A surface that mixes aromatic rings with positively charged side chains poses a double problem: a binder must cover the rings without leaving nearby polar groups short of partners. This site on a bacterial DUF1801 domain-containing protein is such a surface.

Target sequence: MTVDEYIVASPDVARPILRRIREMAVVLCPDAHETISYKMPALRQGRVFLYYAGFKHHIGIYPPVKAPAELVEALKPHRGPKGNLQFRYADGIPYDLVERVILSLHTEYASGAASAGAESRQ

Starting minibinder, 93 residues: SDEEEEEEIDELIVQLMWVAEEIEDLVDEEDRERIEELFDKAIDRIFEEAGDDIEELIVKLAKLVKMMLFMREELKEGFDVEEVIERFEKEPE

Structure prediction before any mutation:
Amino acid sequence: MTVDEYIVASPDVARPILRRIREMAVVLCPDAHETISYKMPALRQGRVFLYYAGFKHHIGIYPPVKAPAELVEALKPHRGPKGNLQFRYADGIPYDLVERVILSLHTEYASGAASAGAESRQ
Amino acid sequence: SDEEEEEEIDELIVQLMWVAEEIEDLVDEEDRERIEELFDKAIDRIFEEAGDDIEELIVKLAKLVKMMLFMREELKEGFDVEEVIERFEKEPE
């Protein structure tokens, strides 16, 4: 299964959202490679640092975000008990927040992720 | 309720990821890729077996969490990585 095949098979509401998240992640993380892991789209740079899935009612993004504290605070309306991120379609997808999540996960988990923090600074 | 079941799946995925991270930290880098492939294969099988049955998916993912927790404990006790992997593959349910 490819990322394209996953997106085509996803719920109608999810498809354009998944395409946008995919495009965002690839642009933000140009040294990463797309793969399928946990039966969902993922990005690897040394190790897998981002997983995202389209469910019937929400987008799931994994793994949980640990830092920075202000991002964790901003994510609280979208976090379940285990830190699992759920972005409900009915609420609208906060793409600026998703971008911050992608960058945070890349910094935390990706091999050779330099401090490309120029994008995360004002 | 589909939403509650989707939330439970999200939580199980996070649990799997936490345990997988712990296991990967217990093994050498050369074994890490094999361990990742082992878990991806187990997860693929679970999704194939459950199909559209979300309740069965939840049950099978929860069982996988238990199997991975057992693997983690064996590795902490110093069991040989090859033997631990072989035991995990023998009990894919």

On the binder's first helix, E6 and D10 made hydrogen bonds around target H58, while I13, V14 and M17 lay against target Y62. The second helix ran past target Y38 and K39. All structures and effects on binding described here were computed, not measured in a laboratory.

When I13V, E21D and E36Q were tried together, predicted binding came out far behind the start. Binder V13 kept target Y62 but no longer reached M40, and binder Q36 gave up a salt bridge to target R44. These losses may have outweighed a new bridge from binder D21 to target R47.

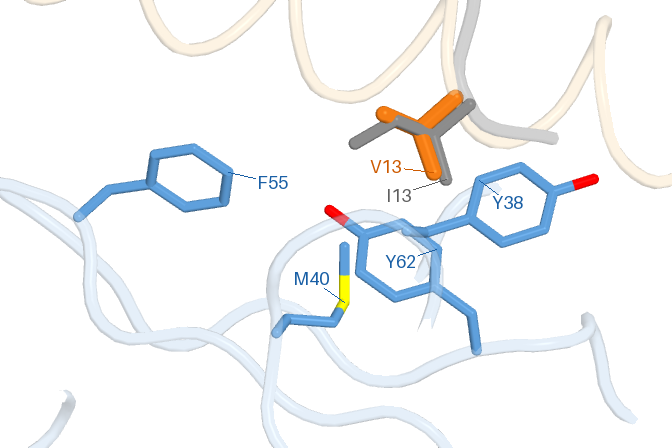
I13V near target Y38, M40, F55 and Y62, with the old side chain gray, the new one orange and target residues blue. In every panel, a dashed line is a polar contact in that particular model; the description keeps to bonds found in a majority of the models.

Consider L16I, which worsened predicted binding. Leucine and isoleucine both rested against target Y38, so the contacts did not explain the setback.

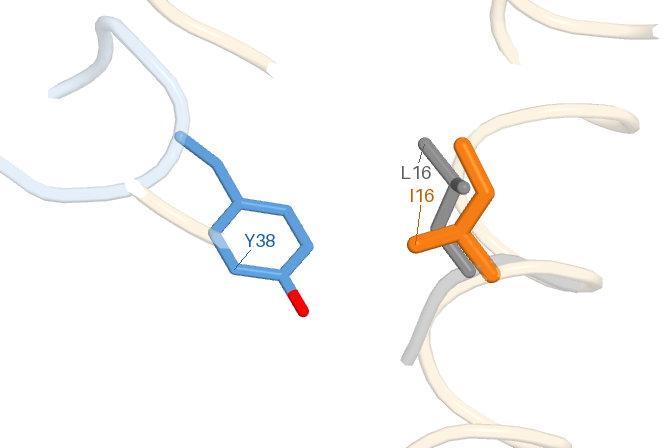
L16I beside target Y38.

With E21L, predicted binding fell sharply. Glutamate had only grazed target R47, K66 and Y109, whereas leucine settled against Y109. New salt bridges formed elsewhere, but binder E6 lost its hydrogen bond to target H58, and binder I9 and L16 left target F55 and Y38, suggesting a less favorable seating of the first helix.

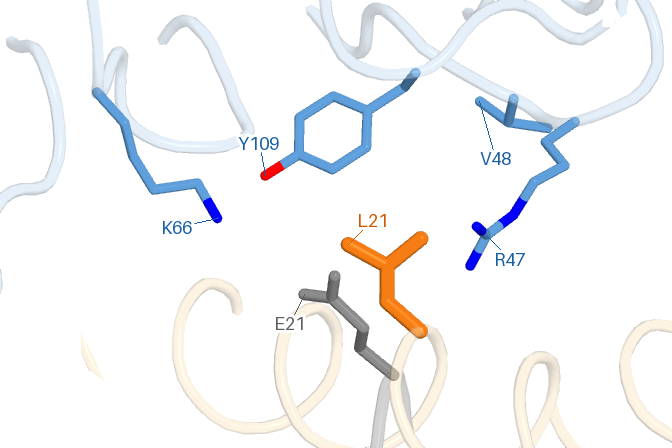
E21L among target R47, V48, K66 and Y109.

In the model, E3K, D10N and L16S appeared to leave the design far worse at binding. Reversing the charge at binder position 3 removed a salt bridge to target R88. Binder D10 had hydrogen-bonded to target H58, Y62 and Q86, but asparagine kept only Y62, while binder S16 traded nonpolar contact with target Y38 for a hydrogen bond. Any of these could have contributed.

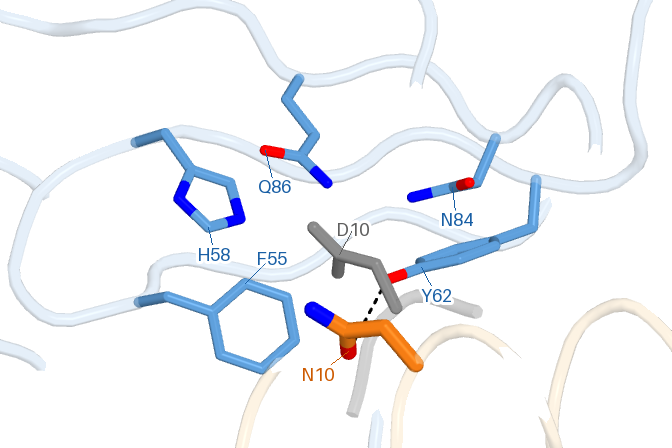
D10N with target F55, H58, Y62, N84 and Q86.

Next to the best design so far, still the start, the D44V candidate was predicted to bind about equally well. Valine, on the second helix, leaned on target K39, which aspartate had scarcely reached, but binder D40 fitted less closely against target S37. The swap was not kept.

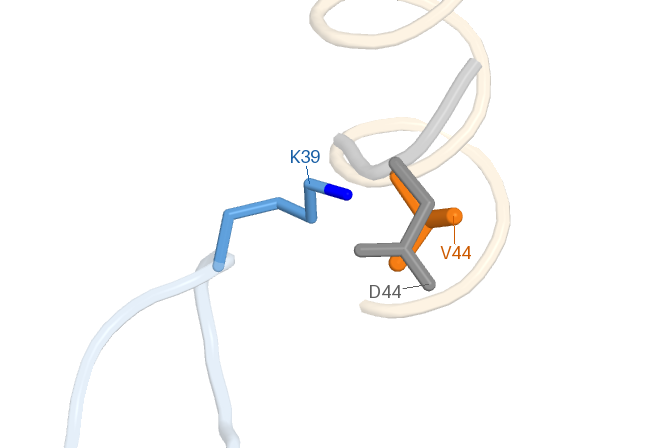
D44V beside target K39.

When E7L, I13E and L16V were modelled, the candidate came out far behind. The binder adopted a different pose: position 7 moved from target Q86 to R47, and positions 13 and 16 lost steady contact. Placing a charge against target M40 and Y62 may have disfavored the original arrangement.

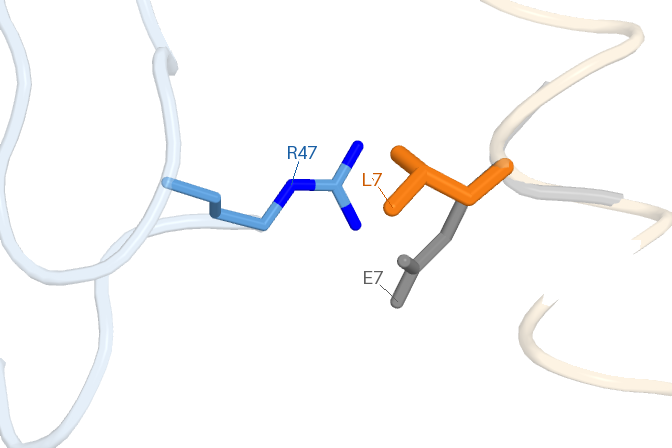
E7L near target R47, with the old binder laid onto the new pose.

Consider next E6D, which weakened predicted binding. Glutamate had lain along the target from F55 to H58, hydrogen-bonding to H58 and the backbone of K56 and H57. Aspartate kept only the F55 contact and the K56 bond, probably because it carried the same charge on a shorter arm.

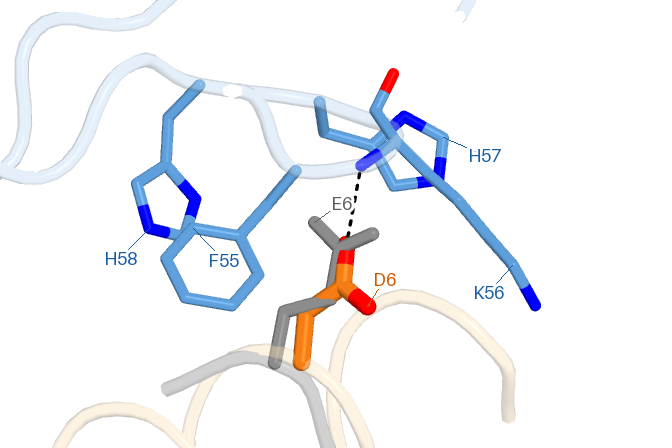
E6D alongside target F55, K56, H57 and H58.

With E6L, D10E and E21I, computed binding went down. Binder I21 met target P63, but binder L6 made no lasting contact and E10 touched only target F55. Losing the hydrogen bonds of both acidic positions together was a plausible cause.

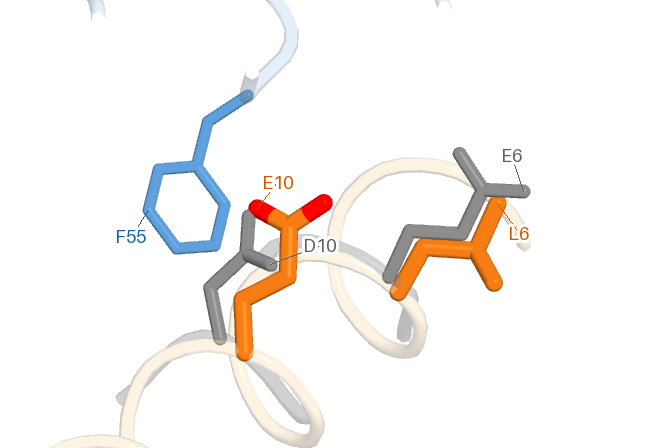
D10E and E6L near target F55, with the old binder laid onto the new pose.

In the model, A20F appeared to leave the design better at binding. On the first helix, phenylalanine only skimmed target Y38, as alanine had, and binder V14 lost touch with target K82, so the contacts offered no explanation. This candidate became the best design so far.

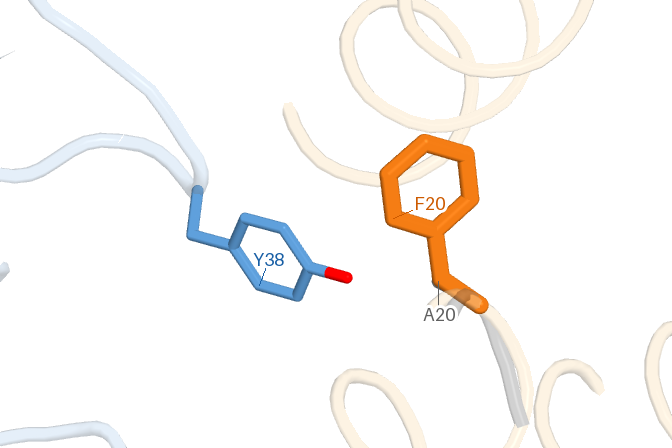
A20F beside target Y38.

Next to that design, a candidate with E6D, I13F and F47Y was expected to bind about as well. Binder D6 kept its bonds to the target backbone but lost H58, binder F13 added target Y38 to M40 and Y62, and binder Y47 stayed on target K39. Gains and losses may have cancelled, and the swaps were set aside.

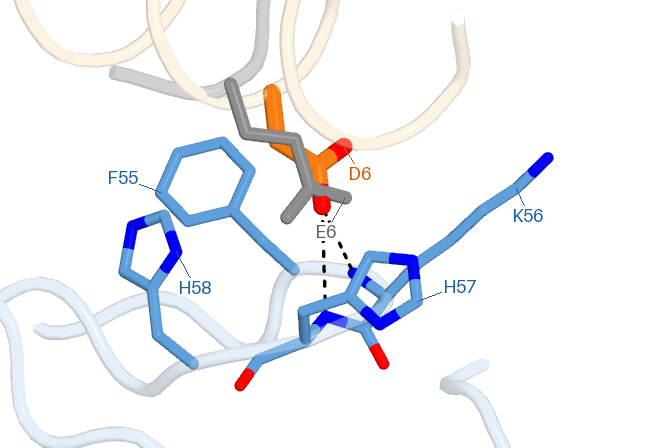
E6D with target F55, K56, H57 and H58.

When I13L, V14T, M17I and F20Q were tried, predicted binding came out ahead. Binder positions 13, 14 and 17 kept their partners around target Y62, though with differently shaped side chains. Unlike phenylalanine, binder Q20 fitted against target Y38 and hydrogen-bonded to Y38 and Y51. An amide suits tyrosine hydroxyls, which may have helped, but no swap was isolated. All four were carried forward.

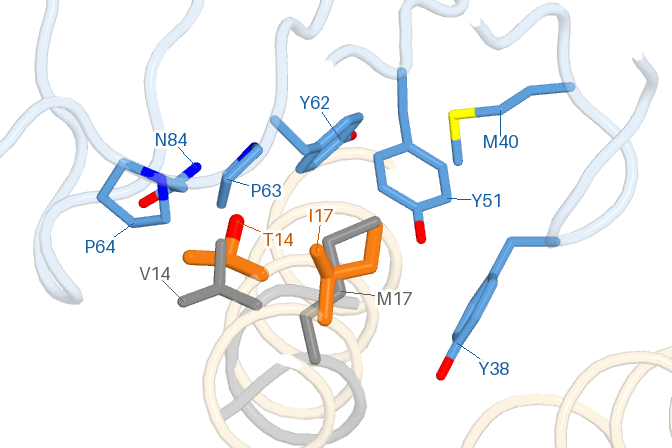
M17I and V14T among target Y38, M40, Y51, Y62, P63, P64 and N84.

Consider Q15E, which left predicted binding essentially alone. Neither side chain at this first-helix position steadily engaged the target in this design, and the swap was dropped.

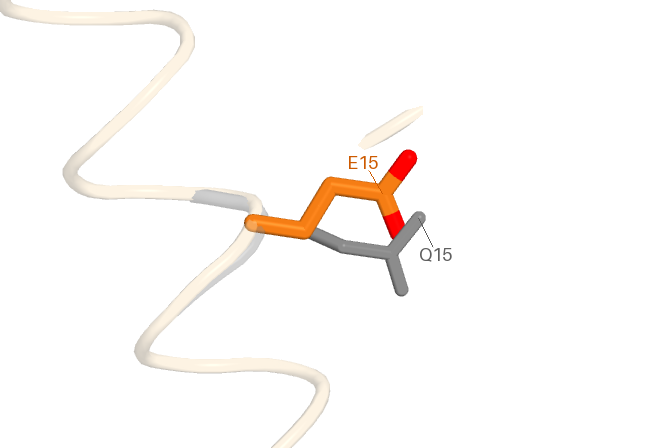
Q15E, with no target residue close enough to be drawn.

With E36L, computed binding stayed about level. Glutamate, on the second helix, had formed a salt bridge with target R44 and a hydrogen bond to the backbone of V48. Leucine simply lay against V48, while binder E33 took up target R44, perhaps compensating. E36 was retained.

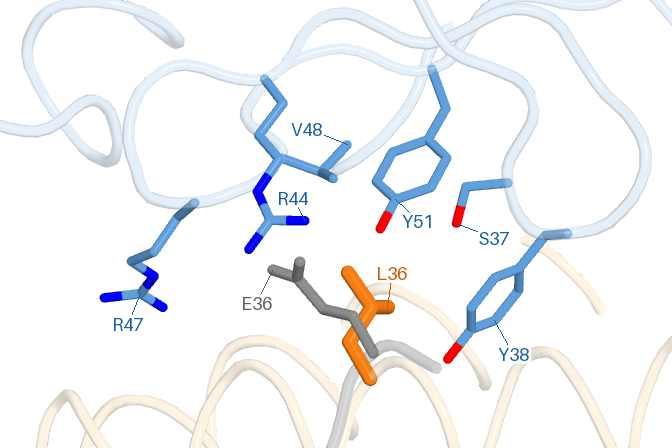
E36L near target S37, Y38, R44, R47, V48 and Y51.

In the model, E6A, E11L, W18Y and E21Q appeared to leave binding no better or worse. Binder A6 surrendered the hydrogen bonds to the backbone of target K56 and H57, suggesting that they were not indispensable here. Binder L11 added target P81, binder Y18 kept target P64 but lost K66, and binder Q21 replaced a salt bridge to target R47 with a hydrogen bond. None was adopted.

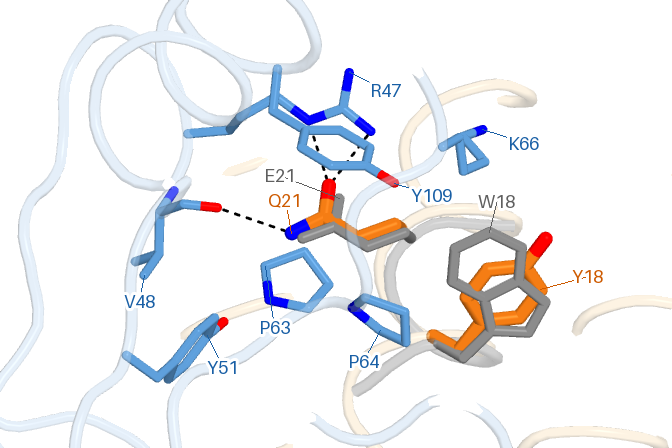
E21Q and W18Y among target R47, V48, Y51, P63, P64, K66 and Y109.

Next to the best design so far, the candidate with L16I, E21L and I43Y was predicted to bind better. Binder I16 stayed on target Y38, and binder L21 kept target P63 and Y109 while giving up the R47 salt bridge. On the second helix, Y43 spanned target Y38 and K39, where isoleucine had reached only Y38. Since L16I and E21L had each hurt the start, the tyrosine or the remodelled first helix may have changed their effect. All three were kept.

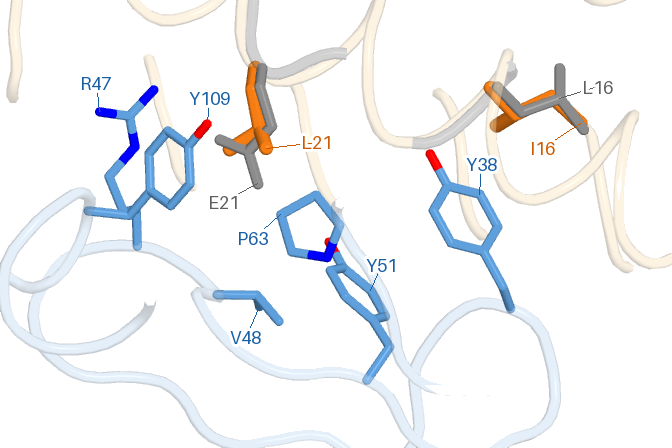
E21L and L16I with target Y38, R47, V48, Y51, P63 and Y109.

When D2E, Q20L, Y43R and F47Y were modelled, the candidate fell behind that design. Binder E2 lost the salt bridge to target K56, and binder L20 could not hydrogen-bond to target Y38 and Y51. Binder R43 exchanged target K39 for a bond to S37, and binder Y47 added target Y38, apparently too little to offset the losses.

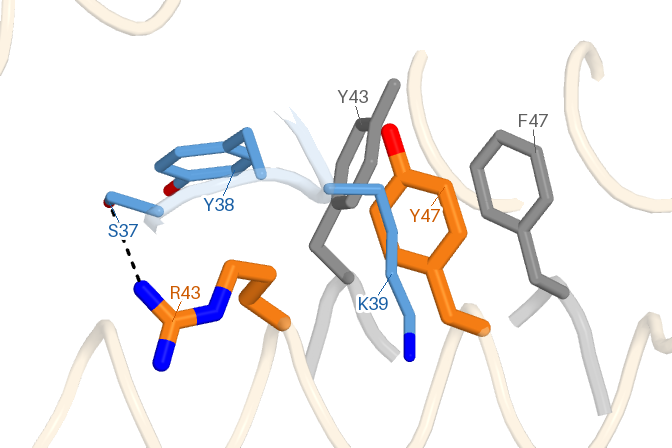
Y43R and F47Y beside target S37, Y38 and K39.

Consider W18I, L21M, F47M and V84A, which together hardly moved predicted binding. Binder I18 held target P64 but not K66, both methionines preserved their predecessors' contacts, and position 84, on the fourth helix, had no steady target partner either way. These positions seemed to tolerate other nonpolar shapes, but the swaps were not retained.

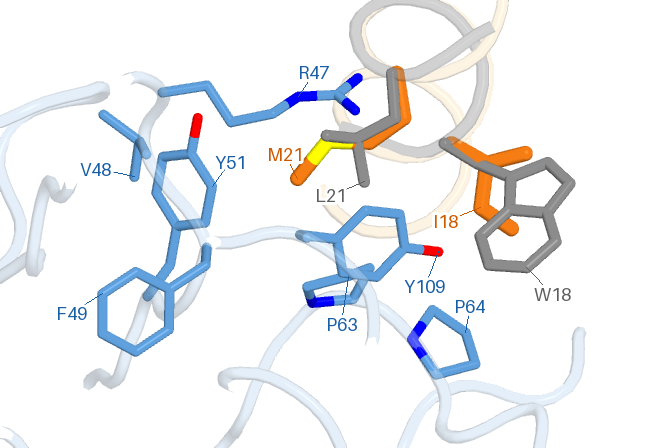
L21M and W18I among target R47, V48, F49, Y51, P63, P64 and Y109.

With E7Q, E11N and I54L, expected binding stayed roughly put. Binder Q7 kept the hydrogen bond to target Q86 and added P81, while binder N11 remained on target K82 and bonded to N84. Position 54, on the third helix, stayed out of the interface. The added contacts brought no evident benefit, and the candidate was set aside.

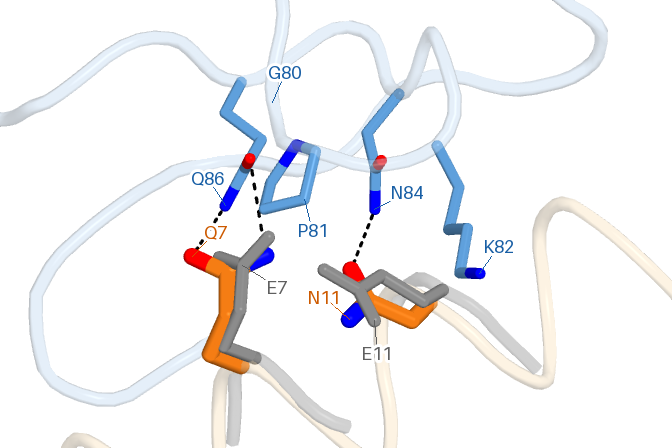
E7Q and E11N near target G80, P81, K82, N84 and Q86.

The best design overall carried I13L, V14T, L16I, M17I, A20Q, E21L and I43Y. It was predicted to bind far better than the start, with a confidently modelled interface.

Final sequence: SDEEEEEEIDELLTQIIWVQLEIEDLVDEEDRERIEELFDKAYDRIFEEAGDDIEELIVKLAKLVKMMLFMREELKEGFDVEEVIERFEKEPE

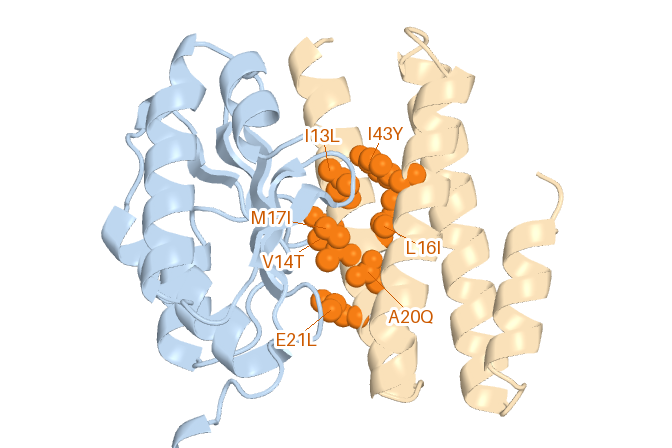
The whole final complex, with the target pale blue, the binder pale orange and side chains that differ from the start as orange spheres.

The predictions favored a helix presenting nonpolar side chains at binder positions 13, 16 and 17 to the target patch of Y38, M40, Y51 and Y62, flanked by hydrogen-bonding groups: aspartate at 10 for target H58, Y62 and N84, and glutamine at 20 for target Y38 and Y51. Binder T14, W18 and L21 extended the cover over target P63, P64 and Y109, while binder Y43 and F47 lay over target K39. Acidic residues around the rim met target K39, R44, R47 and K56. The retained swaps all arrived in groups, so their individual worth remained uncertain.

The predictions disfavored candidates that replaced binder D10, put valine or a charge at 13, or exchanged Q20 for leucine, although each of these carried other swaps too. E6D, L16I and E21L hurt on their own in the starting design, yet appeared in level or improved candidates later, so such swaps are best judged together with their neighbors.